# Side-chain replacements in a nanobody against a PqqD family chaperone

The surface covered by this nanobody lay on a bacterial PqqD family chaperone of lasso peptide biosynthesis. Its strands presented tyrosines, small aliphatic side chains and a stretch of exposed backbone. An acidic turn bordered them on one side, and a helix bearing leucines, a glutamine and a lysine on the other. All structures and outcomes here came from prediction, not from measurement.

Target sequence: MTRKLAIYQASNVVAVKDQVSSDLEGESVILHLKSGTYYGLNDVGASIWNLIQEPKKVSELREAILEEYEVEPEQCEREILELLQQLAAKELIEVKNEAVV

Starting nanobody: EVQLVESGGGVVQPGGSLRLSCAASGFTLSDYYMYWYRQAAGIERELIAAITTRGSTFYVDSVKGRFTISRDNSENTMYLQMNSLRAEDTGLYYCARGEPGSGSLIDMNGAASWGQGTLVTVSS

Predicted starting complex, target first:
Amino acid sequence: MTRKLAIYQASNVVAVKDQVSSDLEGESVILHLKSGTYYGLNDVGASIWNLIQEPKKVSELREAILEEYEVEPEQCEREILELLQQLAAKELIEVKNEAVV
Amino acid sequence: EVQLVESGGGVVQPGGSLRLSCAASGFTLSDYYMYWYRQAAGIERELIAAITTRGSTFYVDSVKGRFTISRDNSENTMYLQMNSLRAEDTGLYYCARGEPGSGSLIDMNGAASWGQGTLVTVSS
Repeated sequence: MTRKLAIYQASNVVAVKDQVSSDLEGESVILHLKSGTYYGLNDVGASIWNLIQEPKKVSELREAILEEYEVEPEQCEREILELLQQLAAKELIEVKNEAVV
Repeated sequence: EVQLVESGGGVVQPGGSLRLSCAASGFTLSDYYMYWYRQAAGIERELIAAITTRGSTFYVDSVKGRFTISRDNSENTMYLQMNSLRAEDTGLYYCARGEPGSGSLIDMNGAASWGQGTLVTVSS
């Protein structure tokens, strides 16, 4: 059974500490230290990854990407959320939701 | 049909050099992340080097400074220059093509296509 993590526009995301990454002229390679697995990101994904080295709201990511790239806003949001789901599934990010009681 | 054919493996003494080739057909090599993996007997394949679509290069620590990945787009061929070879470099070397992502996370330890491998033996 596969479950998606709940990630919203108001969610905060940050890269985990247990990784090392390299910038390859606008692309990125991540080593997940716990798993020993290497991951690659293209230019848009690398931009997102660089932004979340510090905690960021998903809405802030959306605005930053829309300012840098010529993409349709609804498609941009979908692709950001899909990437964040992939990162969370690989334990590369932490997700915190502010609407916690 | 996607094909990857490795060549250039052989037997060499410690401290020696080899140059591996990966001839690609069925796709344009520069449109994909391309990898070199190696596999010692009884061990899982491990990523050792990558070249991105833009030509940037990445190396794992165990080969950095000794190995150089490159490509010749006019020949649709990728290379691995291996210098200062050590006994622990012995293994089957594979080239591999990465999958394109739509802003997706690419698992660089899993490739969709790779060749048959070329054997490198560093005899002490």

In the starting model, the binder's CDR2 met target Leu24, Glu25 and Glu27, and set Phe58 against target Val29 and Tyr38. CDR3 ran along the target strand from Thr37 to Leu41, pairing backbone with backbone, while its Leu105 reached the helix. Each step was compared with the parent sequence, meaning the best design up to that point.

## Step 1: Gly103Pro

Predicted affinity for the Gly103Pro variant fell sharply. In CDR3, Gly103 had only grazed target Asn42 and Leu83, yet with proline the binder could not be placed reliably. Proline restricts the backbone, so the loop may have needed a shape that glycine allowed. The parent sequence was kept.

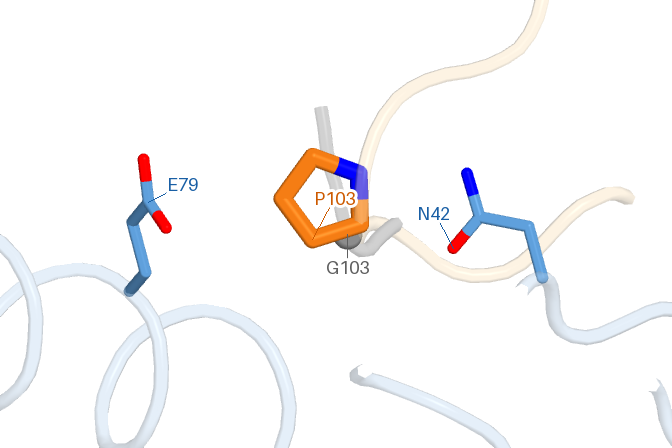
Gly103Pro near target Asn42 and Glu79, with the old residue in gray, the new one in orange and target residues in blue. The close-ups each come from a single predicted structure, whose polar contacts are dashed; the discussion ignores those that don't recur across predictions.

## Step 2: Thr57Tyr

The effect of Thr57Tyr on predicted binding was strongly positive. This CDR2 residue made only glancing contact with target Leu24 before and after, while binder Arg54 lost its hydrogen bond to the backbone of target Glu25 and its salt bridge to Glu27. The contacts did not explain the gain. The variant became the parent sequence.

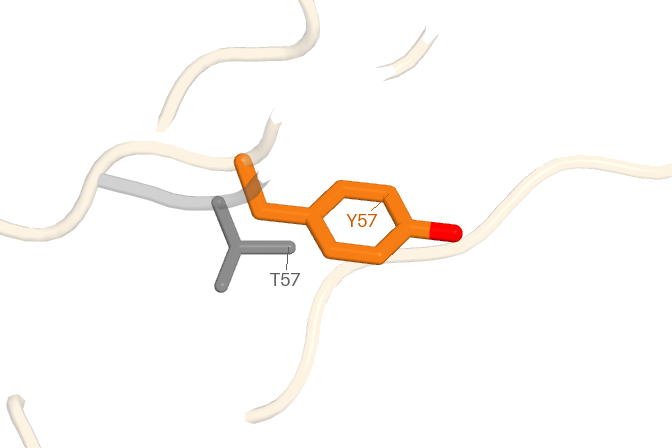
Thr57Tyr, with no target residue near enough to be drawn.

## Step 3: Tyr57Ala/Ile106Val

The Tyr57Ala/Ile106Val pair severely compromised modelled affinity. Ala57 still brushed target Leu24, and Val106 in CDR3 kept isoleucine's packing and backbone hydrogen bond with target Gly40. Polar contacts around target Glu27 were rearranged, and binder Ser104 gained a backbone bond to target Asn42. None of this accounted for the drop, and neither replacement could be blamed alone. Both were discarded.

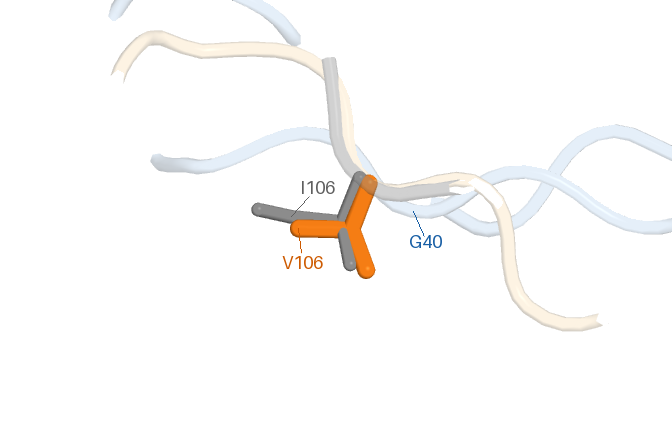
Ile106Val beside target Gly40.

## Step 4: Asp107Gly

Predicted affinity for the Asp107Gly variant went down steeply. Asp107 in CDR3 had rested against target Tyr39 and formed a salt bridge with Lys90, whereas the glycine variant had no dependable binding geometry. Losing those contacts, and perhaps loosening the loop, was a likely cause. Aspartate stayed.

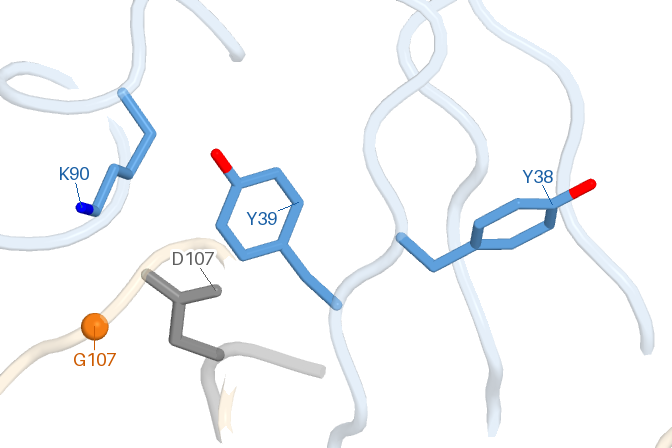
Asp107Gly laid onto the parent's pose, with target Tyr38, Tyr39 and Lys90.

## Step 5: Phe58Met

The computed effect of Phe58Met on binding was strongly negative. Methionine at this CDR2 position still touched target Val29 and Tyr38, although binder Ser104 lost contact with target Leu83. A flexible chain probably fitted this patch less well than a flat, rigid ring, even with the same neighbours. Phe58 was retained.

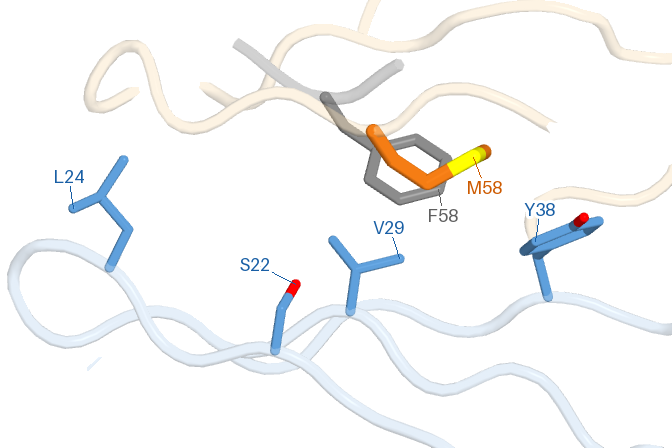
Phe58Met among target Ser22, Leu24, Val29 and Tyr38.

## Step 6: Tyr57Phe/Asp107Tyr

The Tyr57Phe/Asp107Tyr pair greatly weakened predicted affinity. No trustworthy complex emerged, so the new contacts were unknown. Position 57 lost only a hydroxyl, while position 107 exchanged the charge that had paired with target Lys90 for a bulky ring. Step 4 made the latter the likelier cause, without proving it. Neither was carried forward.

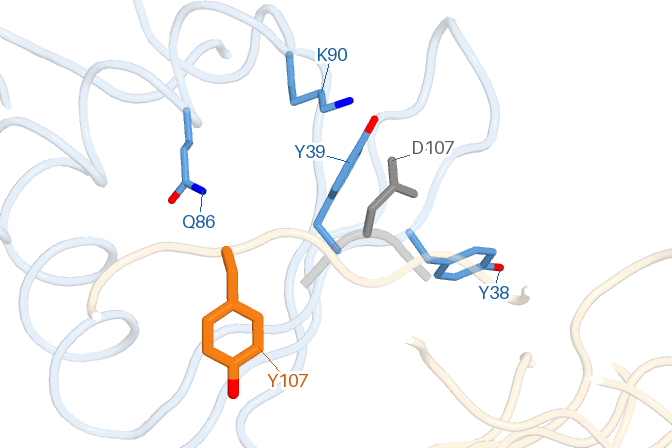
Asp107Tyr laid onto the parent's pose, with target Tyr38, Tyr39, Gln86 and Lys90.

## Step 7: Phe58Leu

Expected affinity for the Phe58Leu variant dropped far below the parent's. Leucine reached target Val29 but no longer Tyr38, and binder Met108 also lost contact with Val29, although binder Tyr33 gained a hydrogen bond to target Glu27. Hydrophobic character alone seemed insufficient at position 58, and the parent sequence stood.

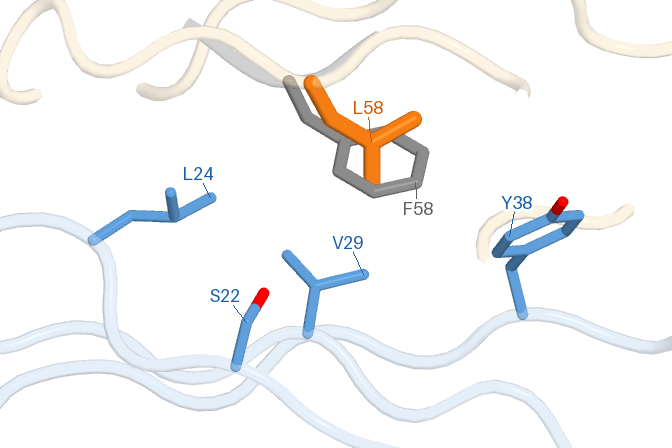
Phe58Leu with target Ser22, Leu24, Val29 and Tyr38.

## Step 8: Phe58Gln

Phe58Gln had a large negative effect on modelled binding. Where phenylalanine had covered target Val29 and Tyr38, glutamine left the binder's placement uncertain. A polar amide is costly to bury without hydrogen-bond partners, which plausibly made it a poor match for this patch. It was not kept.

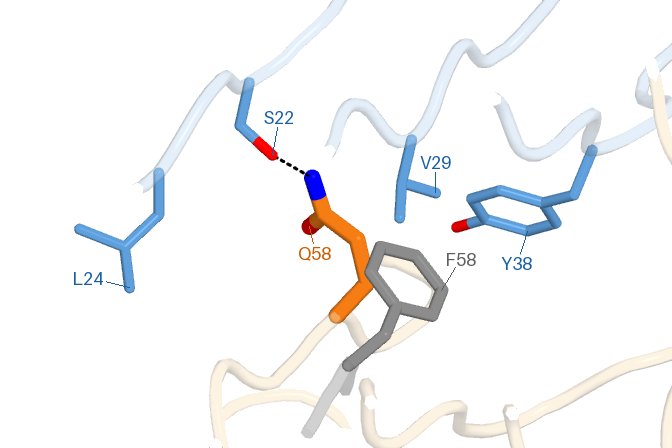
Phe58Gln near target Ser22, Leu24, Val29 and Tyr38.

## Step 9: Met108Trp

The Met108Trp replacement badly compromised predicted affinity. Met108 in CDR3 had nestled among target Val29, Tyr38 and Tyr39 while pairing its backbone with that of Tyr38. Tryptophan gave no reliable arrangement, perhaps because its double ring was too bulky to let the backbones meet. Methionine remained.

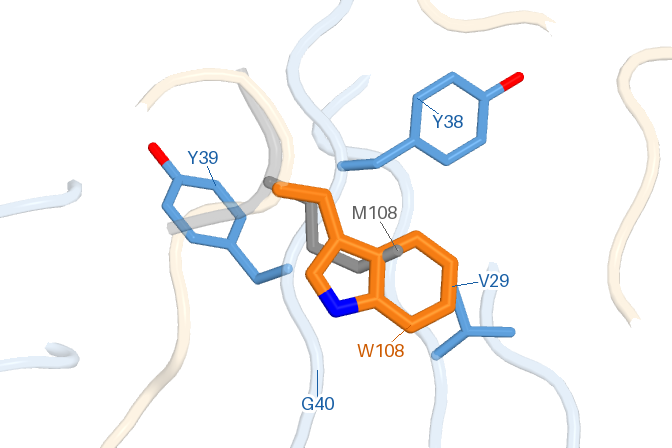
Met108Trp with target Val29, Tyr38, Tyr39 and Gly40.

## Step 10: Met108Phe/Gly110Lys

Predicted affinity for the Met108Phe/Gly110Lys variant went down. Phe108 preserved methionine's contacts and added target Gly40. Gly110, also in CDR3, had made no lasting contact, but lysine brought a positive charge close to target Lys90. Elsewhere, binder Tyr33 gained a hydrogen bond to target Glu27, and binder Ser104 left target Leu83. Charge repulsion was a plausible cause, though a cost from the ring could not be excluded. The pair was dropped.

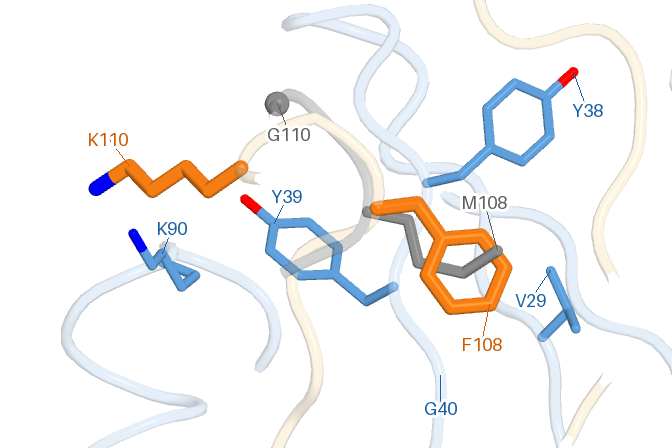
Met108Phe/Gly110Lys with target Val29, Tyr38, Tyr39, Gly40 and Lys90.

## Step 11: Thr52Glu/Ile106Ser

The effect of Thr52Glu/Ile106Ser on computed binding was strongly negative. Thr52 in CDR2 had touched and hydrogen-bonded to target Glu27, and Ile106 had lain against target Gly40. The variant could not be positioned with confidence. Glutamate may have been repelled by Glu27, and serine may have supported the CDR3 backbone less well, but their shares were inseparable. The parent sequence was unchanged.

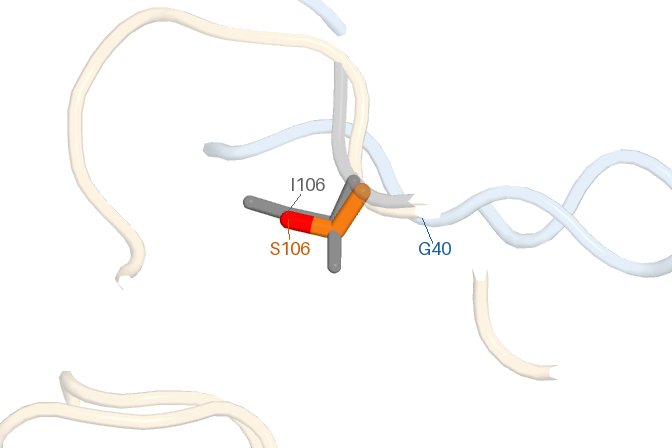
Ile106Ser beside target Gly40.

## Step 12: Ile106Thr

The Ile106Thr replacement boosted predicted affinity for the target. Threonine kept the backbone hydrogen bond to target Gly40 but gave up isoleucine's packing there. Binder Arg54 gained hydrogen bonds to the backbone of target Leu24 and Glu25, and a salt bridge to Glu27.

Threonine is branched at its beta carbon and suits an extended backbone, so it may have preserved the pairing with a smaller, more polar side chain. Valine shares that branching, but like serine it had been tried only alongside another replacement. Thr106 joined Tyr57 in the parent sequence.

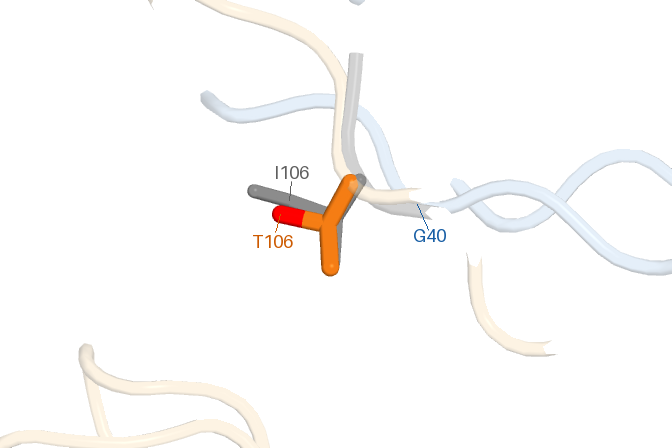
Ile106Thr beside target Gly40.

## Step 13: Asn109Asp

Modelled affinity for the Asn109Asp variant fell sharply. Asn109 in CDR3 had contacted target Thr37 and Tyr38 and hydrogen-bonded to the Tyr38 backbone. Aspartate touched and bonded to Thr37 alone, and binder Arg54 lost the contacts it had just gained. Asparagine's amide can donate a hydrogen bond and a carboxylate cannot, which probably mattered at this strand. Asn109 stayed.

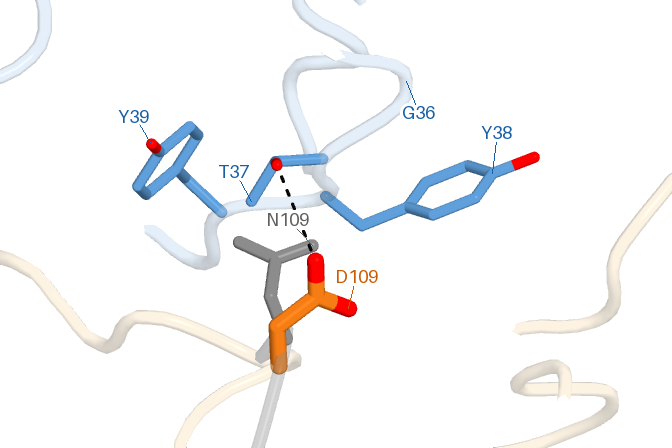
Asn109Asp along target Gly36, Thr37, Tyr38 and Tyr39.

## Step 14: Phe58Leu

On the parent sequence carrying Thr106, the predicted effect of Phe58Leu on binding was strongly negative. This time leucine reached both target Val29 and Tyr38, but binder Thr52 lost its packing against target Glu27, and binder Arg54 its bonds to target Leu24 and Glu27. Simply reaching Tyr38 therefore seemed no substitute for the ring, which was retained.

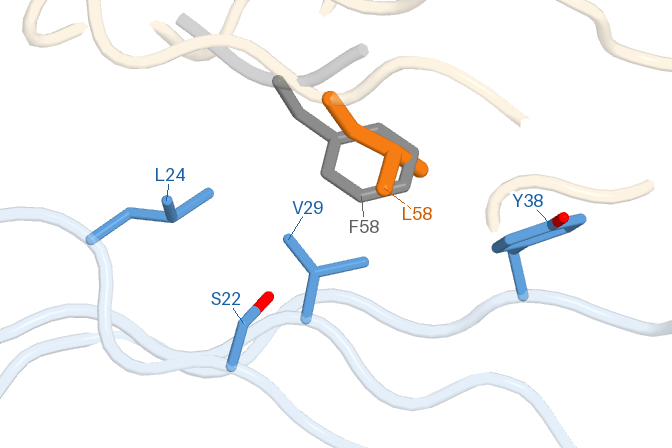
Phe58Leu among target Ser22, Leu24, Val29 and Tyr38.

## Step 15: Phe58Ser

The Phe58Ser replacement severely reduced expected affinity. No convincing binding geometry remained. Small, polar serine presumably could not cover target Val29 and Tyr38 as phenylalanine had, and it was set aside.

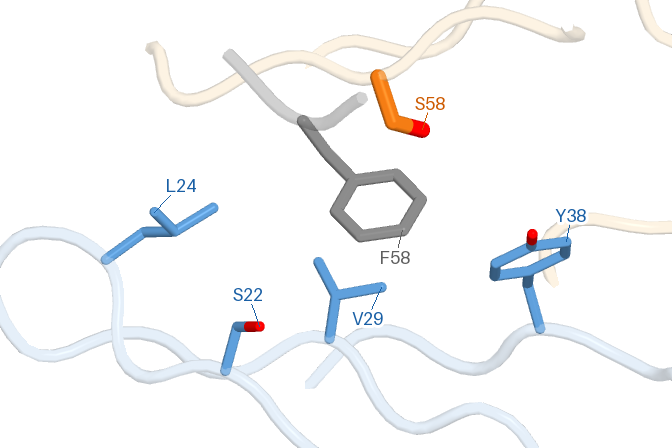
Phe58Ser near target Ser22, Leu24, Val29 and Tyr38.

## Step 16: Tyr57Phe/Leu105Ile

Predicted affinity for the Tyr57Phe/Leu105Ile variant stayed about the same. Phe57 skimmed target Leu24 as tyrosine had. In CDR3, Ile105 kept leucine's contacts with target Tyr39, Leu41 and Leu83, but traded Leu87 for Gln86 and Lys90. Binder Asp107 lost its salt bridge to that lysine. These conservative replacements may each have been harmless, or may have cancelled out. The parent sequence was kept.

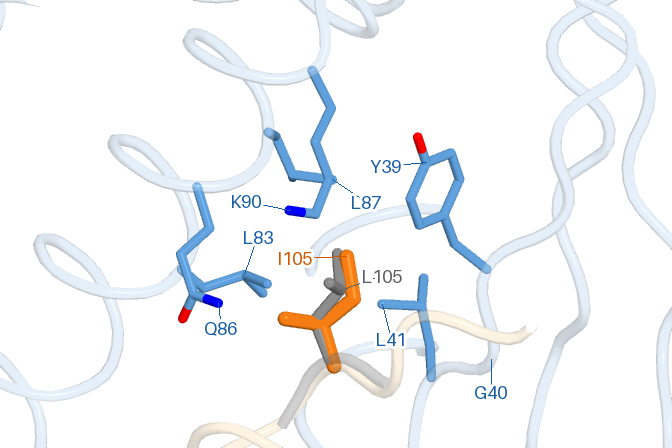
Leu105Ile with target Tyr39, Leu41, Leu83, Gln86, Leu87 and Lys90.

## Step 17: Tyr57Arg/Leu105Ile

The effect of Tyr57Arg/Leu105Ile on predicted binding was positive. Ile105 made the same contacts as in step 16, the Asp107 salt bridge again disappeared, and binder Thr52 lost its packing against target Glu27.

The two variants differed only at position 57, which pointed to an advantage of arginine over phenylalanine. Yet Arg57 hardly touched target Leu24, so direct contacts offered no explanation. Longer-range attraction to the target's acidic turn was one possibility, though it could not explain tyrosine's earlier gain. Both replacements entered the parent sequence.

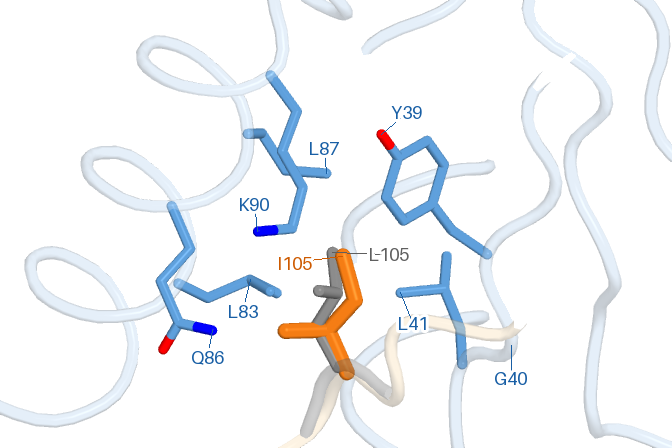
Leu105Ile among target Tyr39, Leu41, Leu83, Gln86, Leu87 and Lys90.

## Step 18: Arg54Gln

The Arg54Gln replacement largely spared modelled affinity. Glutamine in CDR2 still lay against target Glu27, but lacked arginine's salt bridge to it and hydrogen bond to the Glu25 backbone. Those bonds apparently contributed little, as often happens where water competes for polar groups, so they were also a doubtful explanation for earlier outcomes. Arg54 was kept.

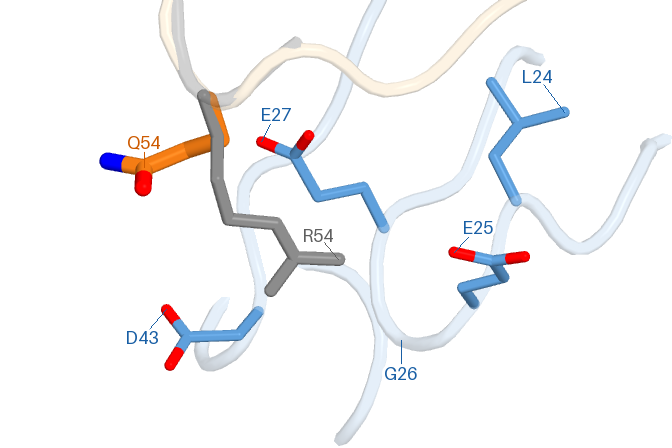
Arg54Gln with target Leu24, Glu25, Gly26, Glu27 and Asp43.

## The resulting design: Thr57Arg/Leu105Ile/Ile106Thr

The best design overall came from step 17. Its predicted binding was far better than that of the start, and its interface was modelled with confidence.

Final nanobody: EVQLVESGGGVVQPGGSLRLSCAASGFTLSDYYMYWYRQAAGIERELIAAITTRGSRFYVDSVKGRFTISRDNSENTMYLQMNSLRAEDTGLYYCARGEPGSGSITDMNGAASWGQGTLVTVSS

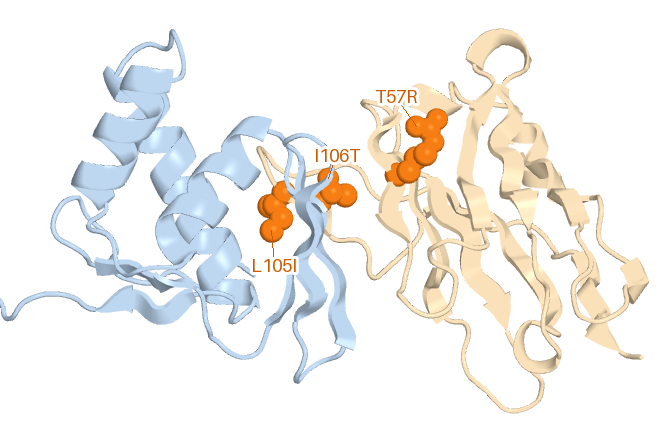
The whole final complex, with the target in pale blue, the binder in pale orange and the Thr57Arg/Leu105Ile/Ile106Thr side chains as orange spheres.

## What the predictions favored

The predictions favored phenylalanine at binder position 58, over target Val29 and Tyr38. Every alternative tried, aliphatic or polar, fared far worse.

They also favored a CDR3 laid closely along the target strand. Thr106 and Met108 paired their backbones with target Gly40 and Tyr38, respectively, and Asn109 supplied an amide for the Tyr38 backbone. A branched hydrophobic residue at 105 bridged the target's strand and helix. Glycine was preferred to proline at 103, and aspartate to glycine at 107, although the best design managed without the aspartate's salt bridge.

In CDR2, position 54 accepted arginine or glutamine. Position 57 did well with large side chains, and best with arginine, despite scarcely touching the target.

The clearest things to avoid were removing the ring at 58, proline at 103, glycine at 107, tryptophan at 108 and aspartate at 109. Paired replacements also suggested, less firmly, keeping acidic side chains away from target Glu27 and basic ones away from target Lys90.